# Designing a minibinder against an SRPBCC family protein

The target is an SRPBCC family protein from Actinomycetota.

Target sequence: MSKLQREIEIEASPDRVYDVLADPSCLGDWVTIQEELEEAPEGDLEPGARLRQRMKVAGRRFHLSWTVIEAKRPERIVWEGRGPMGSKAKATYQLSADGGGTRFSYCNEYGLPGGPAGRLASRAILAASGREADRTLKRLKRLVEARSG

Starting binder: NNPGNQLSKKNKRKLIKILRELIEEARKEVDDPDALRRLIRTLRRAIRMTKKGKTAVEIIEVLAKALAKAEQDEVIDILWLAIYNTAVLAAQ

Predicted starting complex, target first:
């Protein structure tokens, strides 16, 4: 699968950042392409918890289903995703303390089936996601820091 | 032999239909006239390549090159869908 990696500094503790990342009700506040959260886990995130989203891109709707693979407060969340037609995704959130704040590592992986065409499409799509990822991370940073004061 | 890179006759027709629909969506969504012209030209090229029996890899290379240069979100979204649908239909 192709990878997109970003790293940002957030002026809040790892616990505070983790609280926002682990709260599905906050997704619409920082995930820029989500149209609707259709299913979400209740309570603390545990491996096996499920989340389902409807996205809208250029007038077309599609669904993503996610399962928590790992949730280690306040350091790490890993989601494994499924989209239409056998598409696969993995989202890894890694947090470490850094000078009273948090270093947040944001890694998205994406794969389409279909051999060479699927691999090329996955690389192109994920490479083009950089601006959206930067906007998403900027919104996350603002959201967390506003709560922290 | 790589049947995942060749489009069946049925899937060529499906892809052409999708690409035409994306041209119509582009006319609704893209405000910058130069960006719209370039996007439509790229999508029409993809349609011609599909009609000529080019492989999904060849079609995606053209679309991906345009995607790498795209600056408007609407253009990025449309090219994203064009690439996604080409790959999915090639996998069938």
């Amino acid at each position: 699968m192709s990878k997109l990696q970003r790293e940002i500094e957030i002026e809040a503790s790892p616990d505070r950042v983790y609280d926002v990342l682990a709260d599905p009700s906050c997704l619409g506040d920082w995930v820029t392409i989500q149209e609707e959260l259709e299913e979400a886990p209740e309570g603390d995130l545990e491996p096996g918890a499920r989340l389902r989203q409807r996205m809208k891109v250029a007038g077309r709707r599609f669904h993503l289903s996610w399962t928590v693979i790992e949730a280690k407060r306040p350091e790490r969340i890993v989601w494994e995703g499924r989209g239409p037609m056998g598409s696969k995704a993995k989202a890894t959130y890694q947090l470490s303390a850094d000078g009273g704040g948090t270093r947040f590592s944001y890694c998205n992986e994406y794969g389409l089936p279909g051999g060479p065409a699927g691999r090329l499409a996955s690389r192109a799509i994920l490479a083009a996601s950089g601006r959206e990822a930067d906007r998403t991370l900027k919104r996350l940073k603002r959201l967390v820091e506003a709560r922290s004061g | 032999n790589n049947p995942g890179n060749q489009l069946s006759k049925k899937n060529k027709r499906k892809l052409i239909k999708i690409l035409r629909e994306l041209i119509e969506e582009a006319r609704k969504e893209v405000d910058d006239p130069d960006a719209l012209r370039r996007l439509i030209r790229t999508l029409r090229r993809a349609i011609r390549m599909t009609k000529k029996g080019k492989t999904a890899v060849e079609i995606i290379e053209v679309l991906a090159k345009a995607l790498a240069k795209a600056e408007q979100d609407e253009v990025i979204d449309i090219l994203w869908l064009a690439i996604y649908n080409t790959a999915v239909l090639a996998a069938q």

Every structure and binding effect described here is inferred by computation, and none has been measured.

## 1. Tyr84Phe and Val88Thr

In the binder's fourth helix, Tyr84 hydrogen-bonds to the backbone of target Pro84 and rests on Leu112, while Val88 touches target Met85. Do Tyr84Phe and Val88Thr help or hurt?

Prediction: They help, and this variant becomes the reference, the best design so far. Phe84 gives up the hydrogen bond but lies against target Pro84, Met85 and Leu112, and Thr88 still meets Met85. A plain ring may suit this nonpolar patch, though either mutation could be responsible.

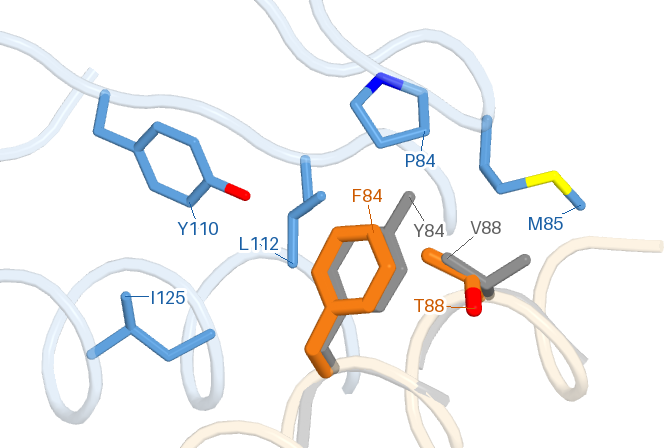
Tyr84Phe and Val88Thr near target Pro84, Met85 and Leu112, with old side chains gray, new ones orange and target residues blue. Only one of the repeated predictions is pictured each time, with dashes for its possible hydrogen bonds; some don't hold up in repeat predictions, and the text doesn't count them.

## 2. Leu81Val

Binder Leu81, also in helix 4, leans on target Arg60. Can you say whether Leu81Val hurts or helps binding?

Prediction: Neither, so the reference stands. Val81 touches target Val57 as well as Arg60, and binder Ala91 picks up target Pro113. The shorter hydrophobic side chain seems an even trade.

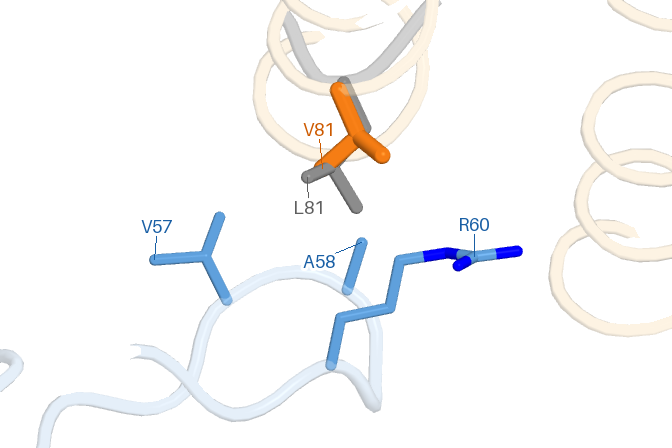
Leu81Val beside target Val57, Ala58 and Arg60.

## 3. Gln72Leu

Binder Gln72 sits in a loop and has no lasting contact with the target. Is the Gln72Leu variant a stronger binder than the reference?

Prediction: No, equivalent, and it is not kept. Leucine finds no partner either, so its hydrophobic surface presumably has nothing to bury against.

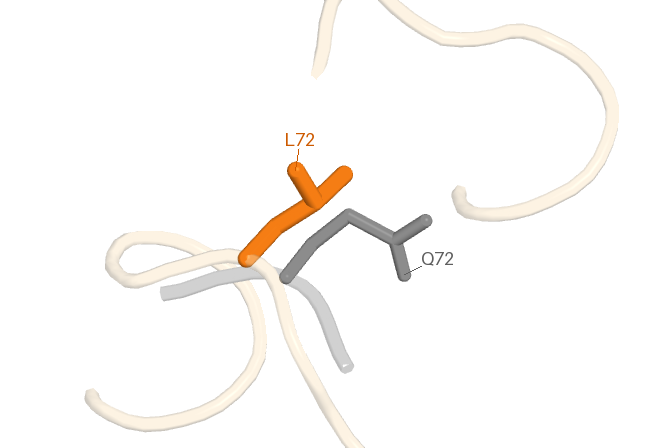
Gln72Leu, with no target residue near enough to draw.

## 4. Asp77Phe

Binder Asp77, in helix 4, lies against target Val57 and Ala58. Does Asp77Phe help or hurt?

Prediction: It hurts badly and is dropped. The ring reaches target Ile33 and keeps Val57, but loses Ala58. Although these neighbors are nonpolar, phenylalanine may be too bulky to let the helix settle.

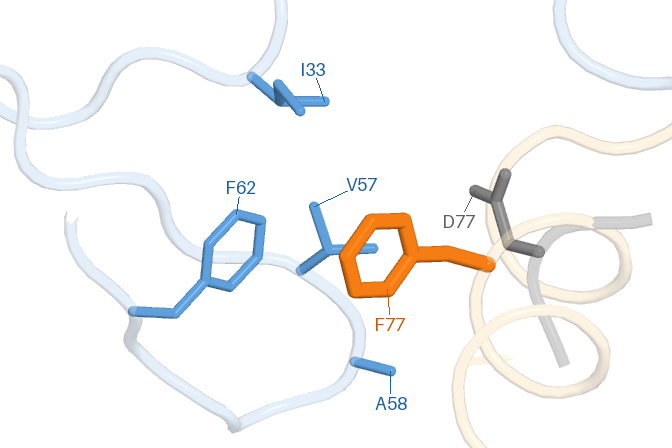
Asp77Phe among target Ile33, Val57, Ala58 and Phe62.

## 5. Asp77Asn, Leu81Val and Asn85Tyr

Along binder helix 4, Asp77 touches target Val57 and Ala58, Leu81 touches target Arg60, and Asn85 has no steady partner. Would you say Asp77Asn, Leu81Val and Asn85Tyr together hurt or help binding?

Prediction: They help, and all three enter the reference. Asn77 stays on target Val57, Val81 meets Val57, Ala58 and Phe62, and Tyr85 lies against Arg60 and Phe62. Binder Ile18, Phe84 and Leu89 also gain target Arg60, Phe62 and Met85, respectively.

Since Leu81Val alone was neutral, the gain probably needs the new aromatic ring, the removal of the charge at 77, or both.

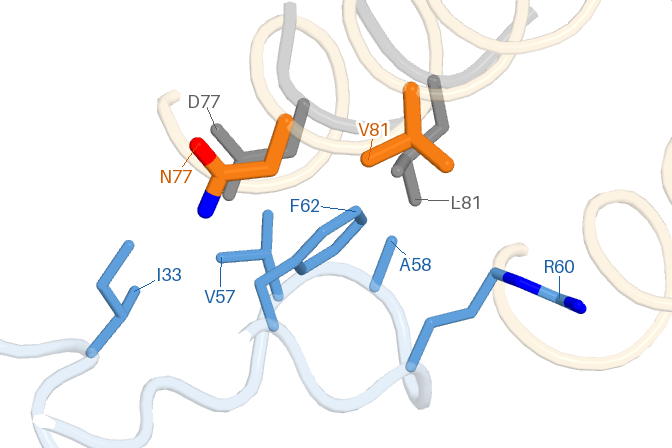
Leu81Val and Asp77Asn near target Val57, Ala58, Arg60 and Phe62.

## 6. Glu21Lys, Phe84Trp and Ala91Arg

Binder Glu21, in helix 1, forms a salt bridge with target Arg60. Binder Phe84 nestles among target Phe62, Pro84, Met85 and Leu112, and binder Ala91 touches Pro113. Is the variant with Glu21Lys, Phe84Trp and Ala91Arg a stronger binder than the reference?

Prediction: No, weaker, so none is kept. Trp84 adds target Ile125 and a hydrogen bond to Tyr110, and Arg91 bonds to the backbone of target Met85. But Lys21 only grazes Arg60, and binder Ile18, Tyr85 and Leu89 lose Arg60, Phe62 and Met85, respectively. The larger side chains may be displacing their neighbors.

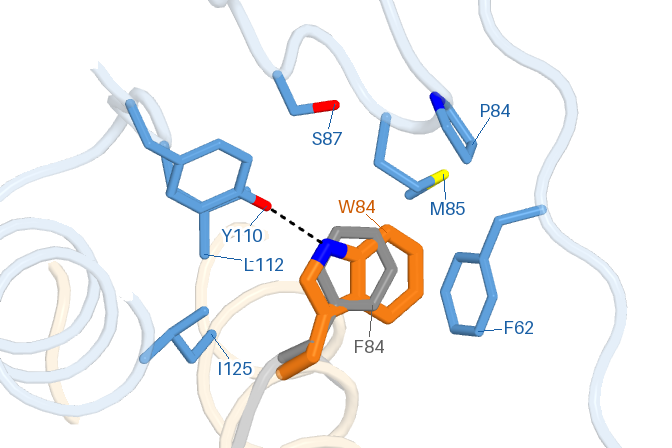
Phe84Trp amid target Phe62, Pro84, Met85, Tyr110, Leu112 and Ile125.

## 7. Gly4Asn, Asn5Trp and Gln92Ile

In the binder's terminal loops, Gly4 brushes target Gly114 and Ala117, Asn5 brushes Pro116 and Ala117, and Gln92 just reaches Met85. Do Gly4Asn, Asn5Trp and Gln92Ile help or hurt?

Prediction: They hurt, and the reference stays. Asn4 has no stable contact, while Trp5 rests on target Pro116 and Ile92 on Met85. These contacts do not explain the decline.

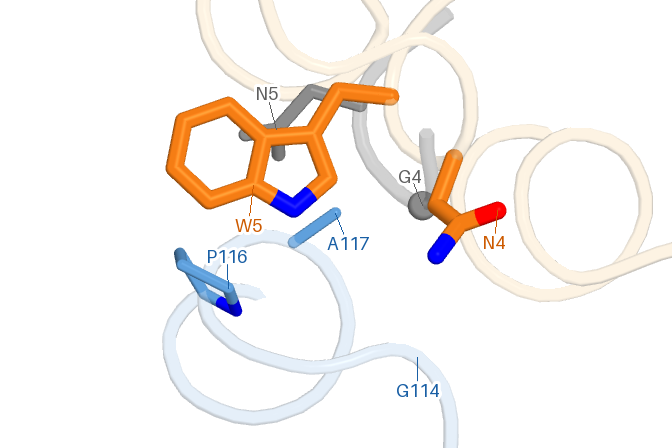
Asn5Trp and Gly4Asn near target Gly114, Pro116 and Ala117.

## 8. Ile60Tyr and Asn77Phe

Binder Ile60, in helix 3, fits against Ala117, Leu120 and Ala121 of a target helix, and binder Asn77 touches target Val57. Can you say whether Ile60Tyr with Asn77Phe hurts or helps binding?

Prediction: It hurts greatly, and both are discarded. Tyr60 trades target Ala117 for Ala124 and hydrogen-bonds to the Leu120 backbone, while Phe77 touches target Val57 and Glu132. Phenylalanine at 77 was already very costly alone, so the tyrosine may not be to blame.

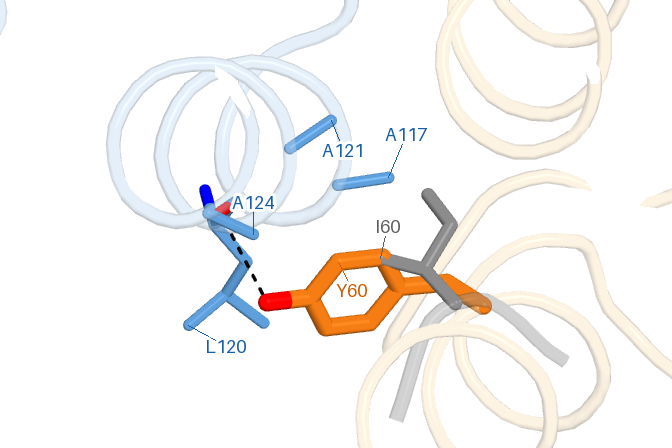
Ile60Tyr beside target Ala117, Leu120, Ala121 and Ala124.

## 9. Leu22Ala, Val57Leu and Leu67Lys

Binder Leu22, in helix 1, grazes target Ala58. In binder helix 3, Val57 sits on target Pro116 and Ala117, and Leu67 on Ala128. Is the variant with Leu22Ala, Val57Leu and Leu67Lys a stronger binder than the reference?

Prediction: No, much weaker, and it is set aside. Ala22 loses touch with the target, and Leu57 moves to target Leu120. Lys67 keeps target Ala128 and bonds to the Ala124 backbone. A poorer fit and a charge on an alanine-rich face are both plausible causes.

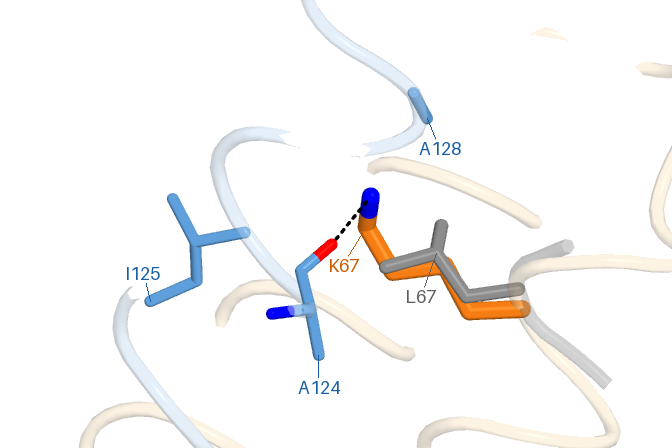
Leu67Lys near target Ala124, Ile125 and Ala128.

## 10. Glu61Lys

Binder Glu61, in helix 3, makes only glancing contact with target Leu120. Does Glu61Lys help or hurt?

Prediction: Neither, and Glu61 stays. Lysine skims Leu120 just as lightly, suggesting that charge matters little at this edge of the interface.

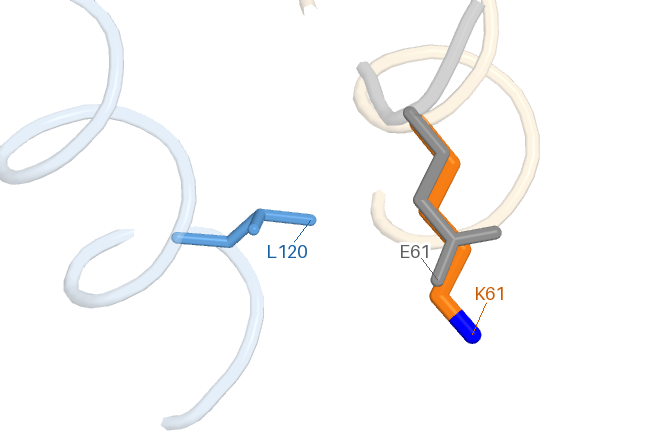
Glu61Lys next to target Leu120.

## 11. Tyr85Leu

Binder Tyr85 lies against target Arg60 and Phe62. Would you say Tyr85Leu hurts or helps binding?

Prediction: It hurts, so tyrosine remains. Leu85 keeps Arg60 but misses Phe62, and binder Phe84 and Leu89 both lose target Met85, although binder Glu61 gains Leu120. Hydrophobicity alone seems insufficient: a long, flat ring can probably span the arginine and phenylalanine as leucine cannot.

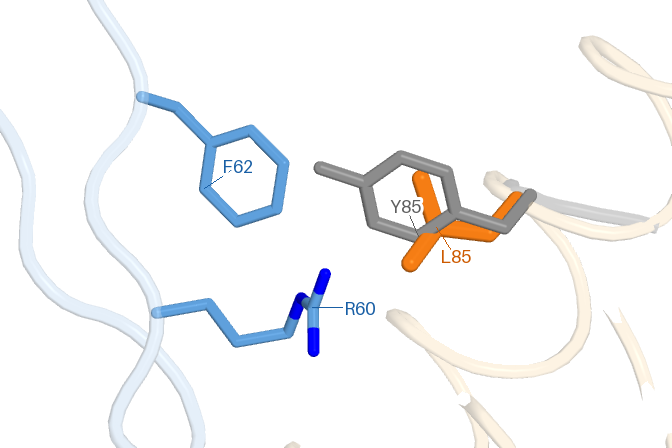
Tyr85Leu beside target Arg60 and Phe62.

## 12. Glu21Arg

Binder Glu21 pairs with the opposite charge of target Arg60. Is the Glu21Arg variant a stronger binder than the reference?

Prediction: No, equivalent, and the reference is unchanged. Two positive charges now sit close together with no evident penalty. Perhaps water screens them, which would also make the original salt bridge worth little.

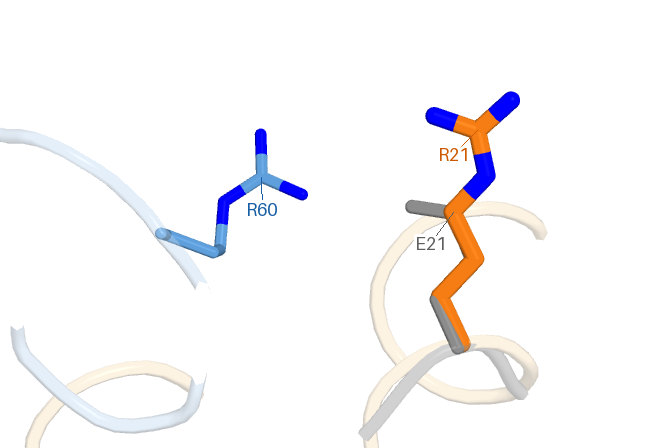
Glu21Arg near target Arg60.

## 13. Glu21Ser

Again we start from the salt bridge between binder Glu21 and target Arg60. Does Glu21Ser help or hurt?

Prediction: Neither, and glutamate is retained. Ser21 hydrogen-bonds to Arg60. With negative, positive and neutral residues faring alike, the salt bridge looks dispensable.

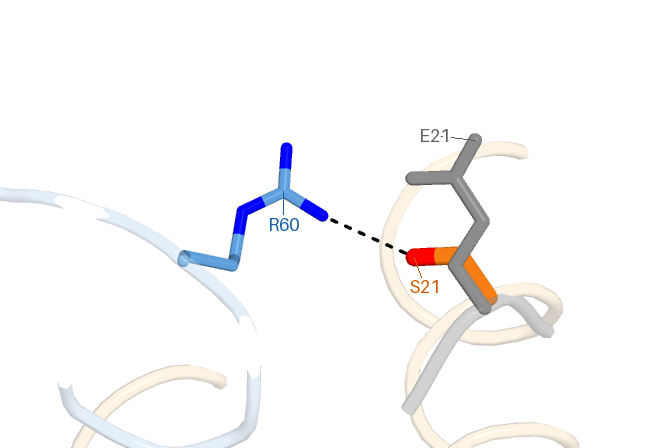
Glu21Ser near target Arg60.

## 14. Phe84Tyr and Tyr85Asn

Binder Phe84 contacts target Phe62, Pro84, Met85 and Leu112, and binder Tyr85 spans Arg60 and Phe62. Can you say whether restoring the starting residues, through Phe84Tyr and Tyr85Asn, hurts or helps binding?

Prediction: It hurts, and neither is adopted. Tyr84 regains its bond to the target Pro84 backbone and touches Ile125, but loses Phe62 and Met85. Asn85 scarcely reaches target Arg60. Losing the ring at 85 could account for this, as it did with leucine, so the share due to position 84 is uncertain.

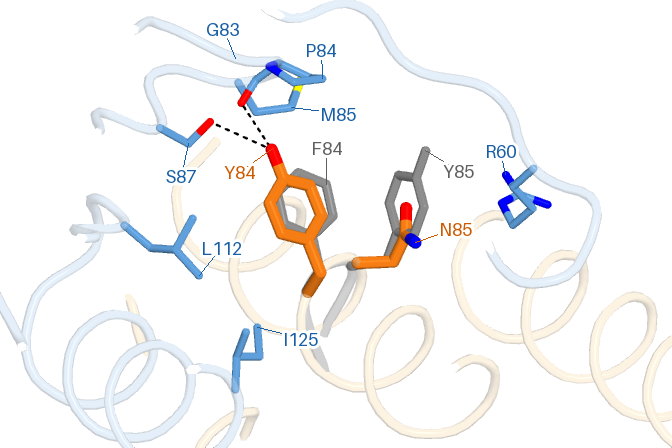
Phe84Tyr and Tyr85Asn near target Arg60, Pro84, Met85, Leu112 and Ile125.

## 15. Glu21Ser, Ala70Leu and Leu89Met

Binder Glu21 pairs with target Arg60, the backbone of binder loop residue Ala70 hydrogen-bonds to target Arg131, and binder Leu89 touches Met85. Is the variant with Glu21Ser, Ala70Leu and Leu89Met a stronger binder than the reference?

Prediction: No, equivalent, so it is not carried forward. Ser21 bonds to Arg60, Leu70 keeps the backbone bond and adds target Ala128, and Met89 loosens its hold on Met85. Small gains and losses may cancel.

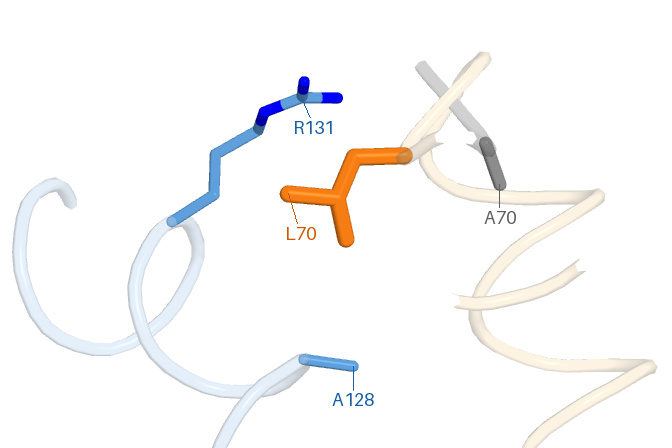
Ala70Leu beside target Ala128 and Arg131.

## 16. Glu21Lys and Val81Met

Binder Glu21 has its salt bridge to target Arg60, and binder Val81 tucks against target Val57, Ala58 and Phe62. Do Glu21Lys and Val81Met help or hurt?

Prediction: They hurt and are left behind. Lys21 has no steady partner, Met81 touches target Val57 and Arg60, and binder positions 81, 84 and 85 all lose target Phe62. Since position 21 tolerated arginine, the longer methionine is the likelier cause, although lysine was never tried alone.

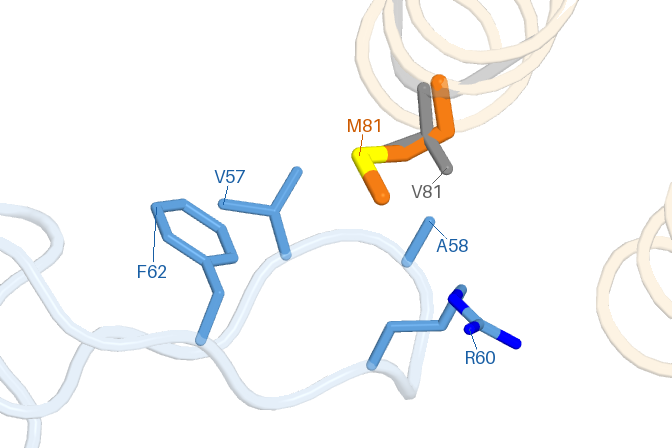
Val81Met among target Val57, Ala58, Arg60 and Phe62.

## 17. Trp80Val

Binder Trp80, in helix 4, bridges target Val57 and Ile125. Would you say Trp80Val hurts or helps binding?

Prediction: It helps, and the variant becomes the reference. Val80 keeps only Ile125, and binder Leu89 loses target Met85, so added contact cannot explain the gain. Removing a bulky ring may let the helix seat more comfortably.

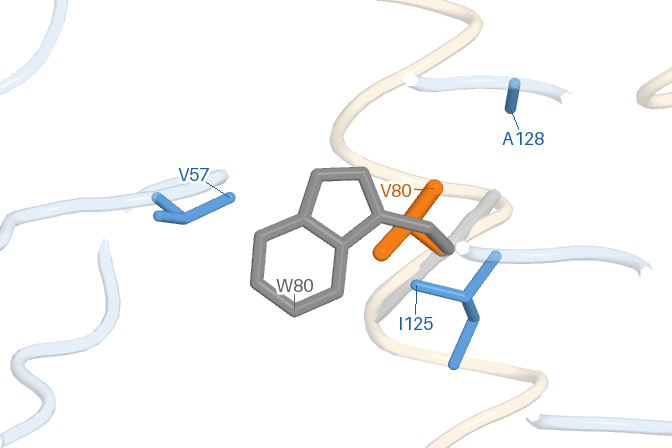
Trp80Val near target Val57, Ile125 and Ala128.

## 18. Leu22Gln

Binder Leu22 lightly brushes target Ala58 and Arg60. Is the Leu22Gln variant a stronger binder than the reference?

Prediction: No, equivalent, and leucine stays. Gln22 brushes the same residues, while binder Val81 loses Ala58. Position 22 seems too peripheral for its polarity to matter much.

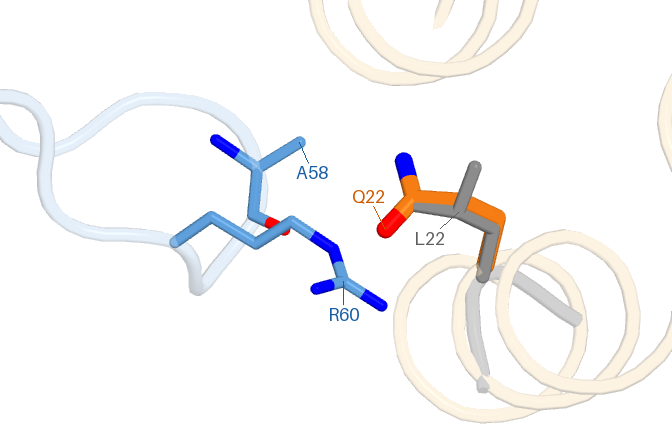
Leu22Gln beside target Ala58 and Arg60.

## What this target wants from a binder

The best design is variant 17, which carries Asp77Asn, Trp80Val, Leu81Val, Tyr84Phe, Asn85Tyr and Val88Thr, all in helix 4. It is predicted to bind far better than the starting binder, with a confidently modelled interface.

Final binder: NNPGNQLSKKNKRKLIKILRELIEEARKEVDDPDALRRLIRTLRRAIRMTKKGKTAVEIIEVLAKALAKAEQDEVINILVVAIFYTATLAAQ

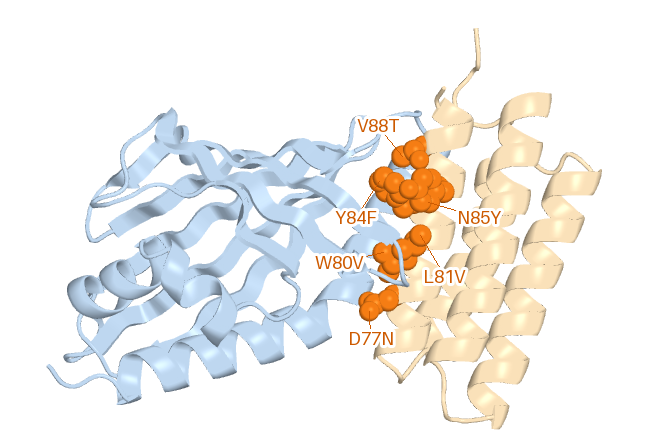
The final complex, with the target pale blue, the binder pale orange and side chains that differ from the start as orange spheres.

The predictions favor a binder whose helix 4 presents compact side chains followed by aromatic rings. The compact ones are Asn77 on target Val57, Val80 on Ile125, and Val81 on Val57, Ala58 and Phe62. Tyr85 then spans target Arg60 and Phe62, while Phe84 fills the nonpolar patch of Phe62, Pro84, Met85 and Leu112, with Thr88 alongside. Single mutations directly support Val80 and Tyr85; the other gains came in combinations.

In binder helix 3, the predictions favor keeping the aliphatic Val57, Ile60 and Leu67 against the target stretch from Pro116 to Ala128, though these were changed only in groups. Binder Glu71 and Asp73 add polar links to target Arg131 and Arg135, whose value is untested. Binder positions 21, 22, 61 and 72 each tolerate a change of charge or polarity.

The predictions argue against phenylalanine at binder position 77, tryptophan at 80, losing the ring at 85, and probably methionine at 81. On this target, a comfortable fit appears to count for more than a larger side chain or an extra hydrogen bond.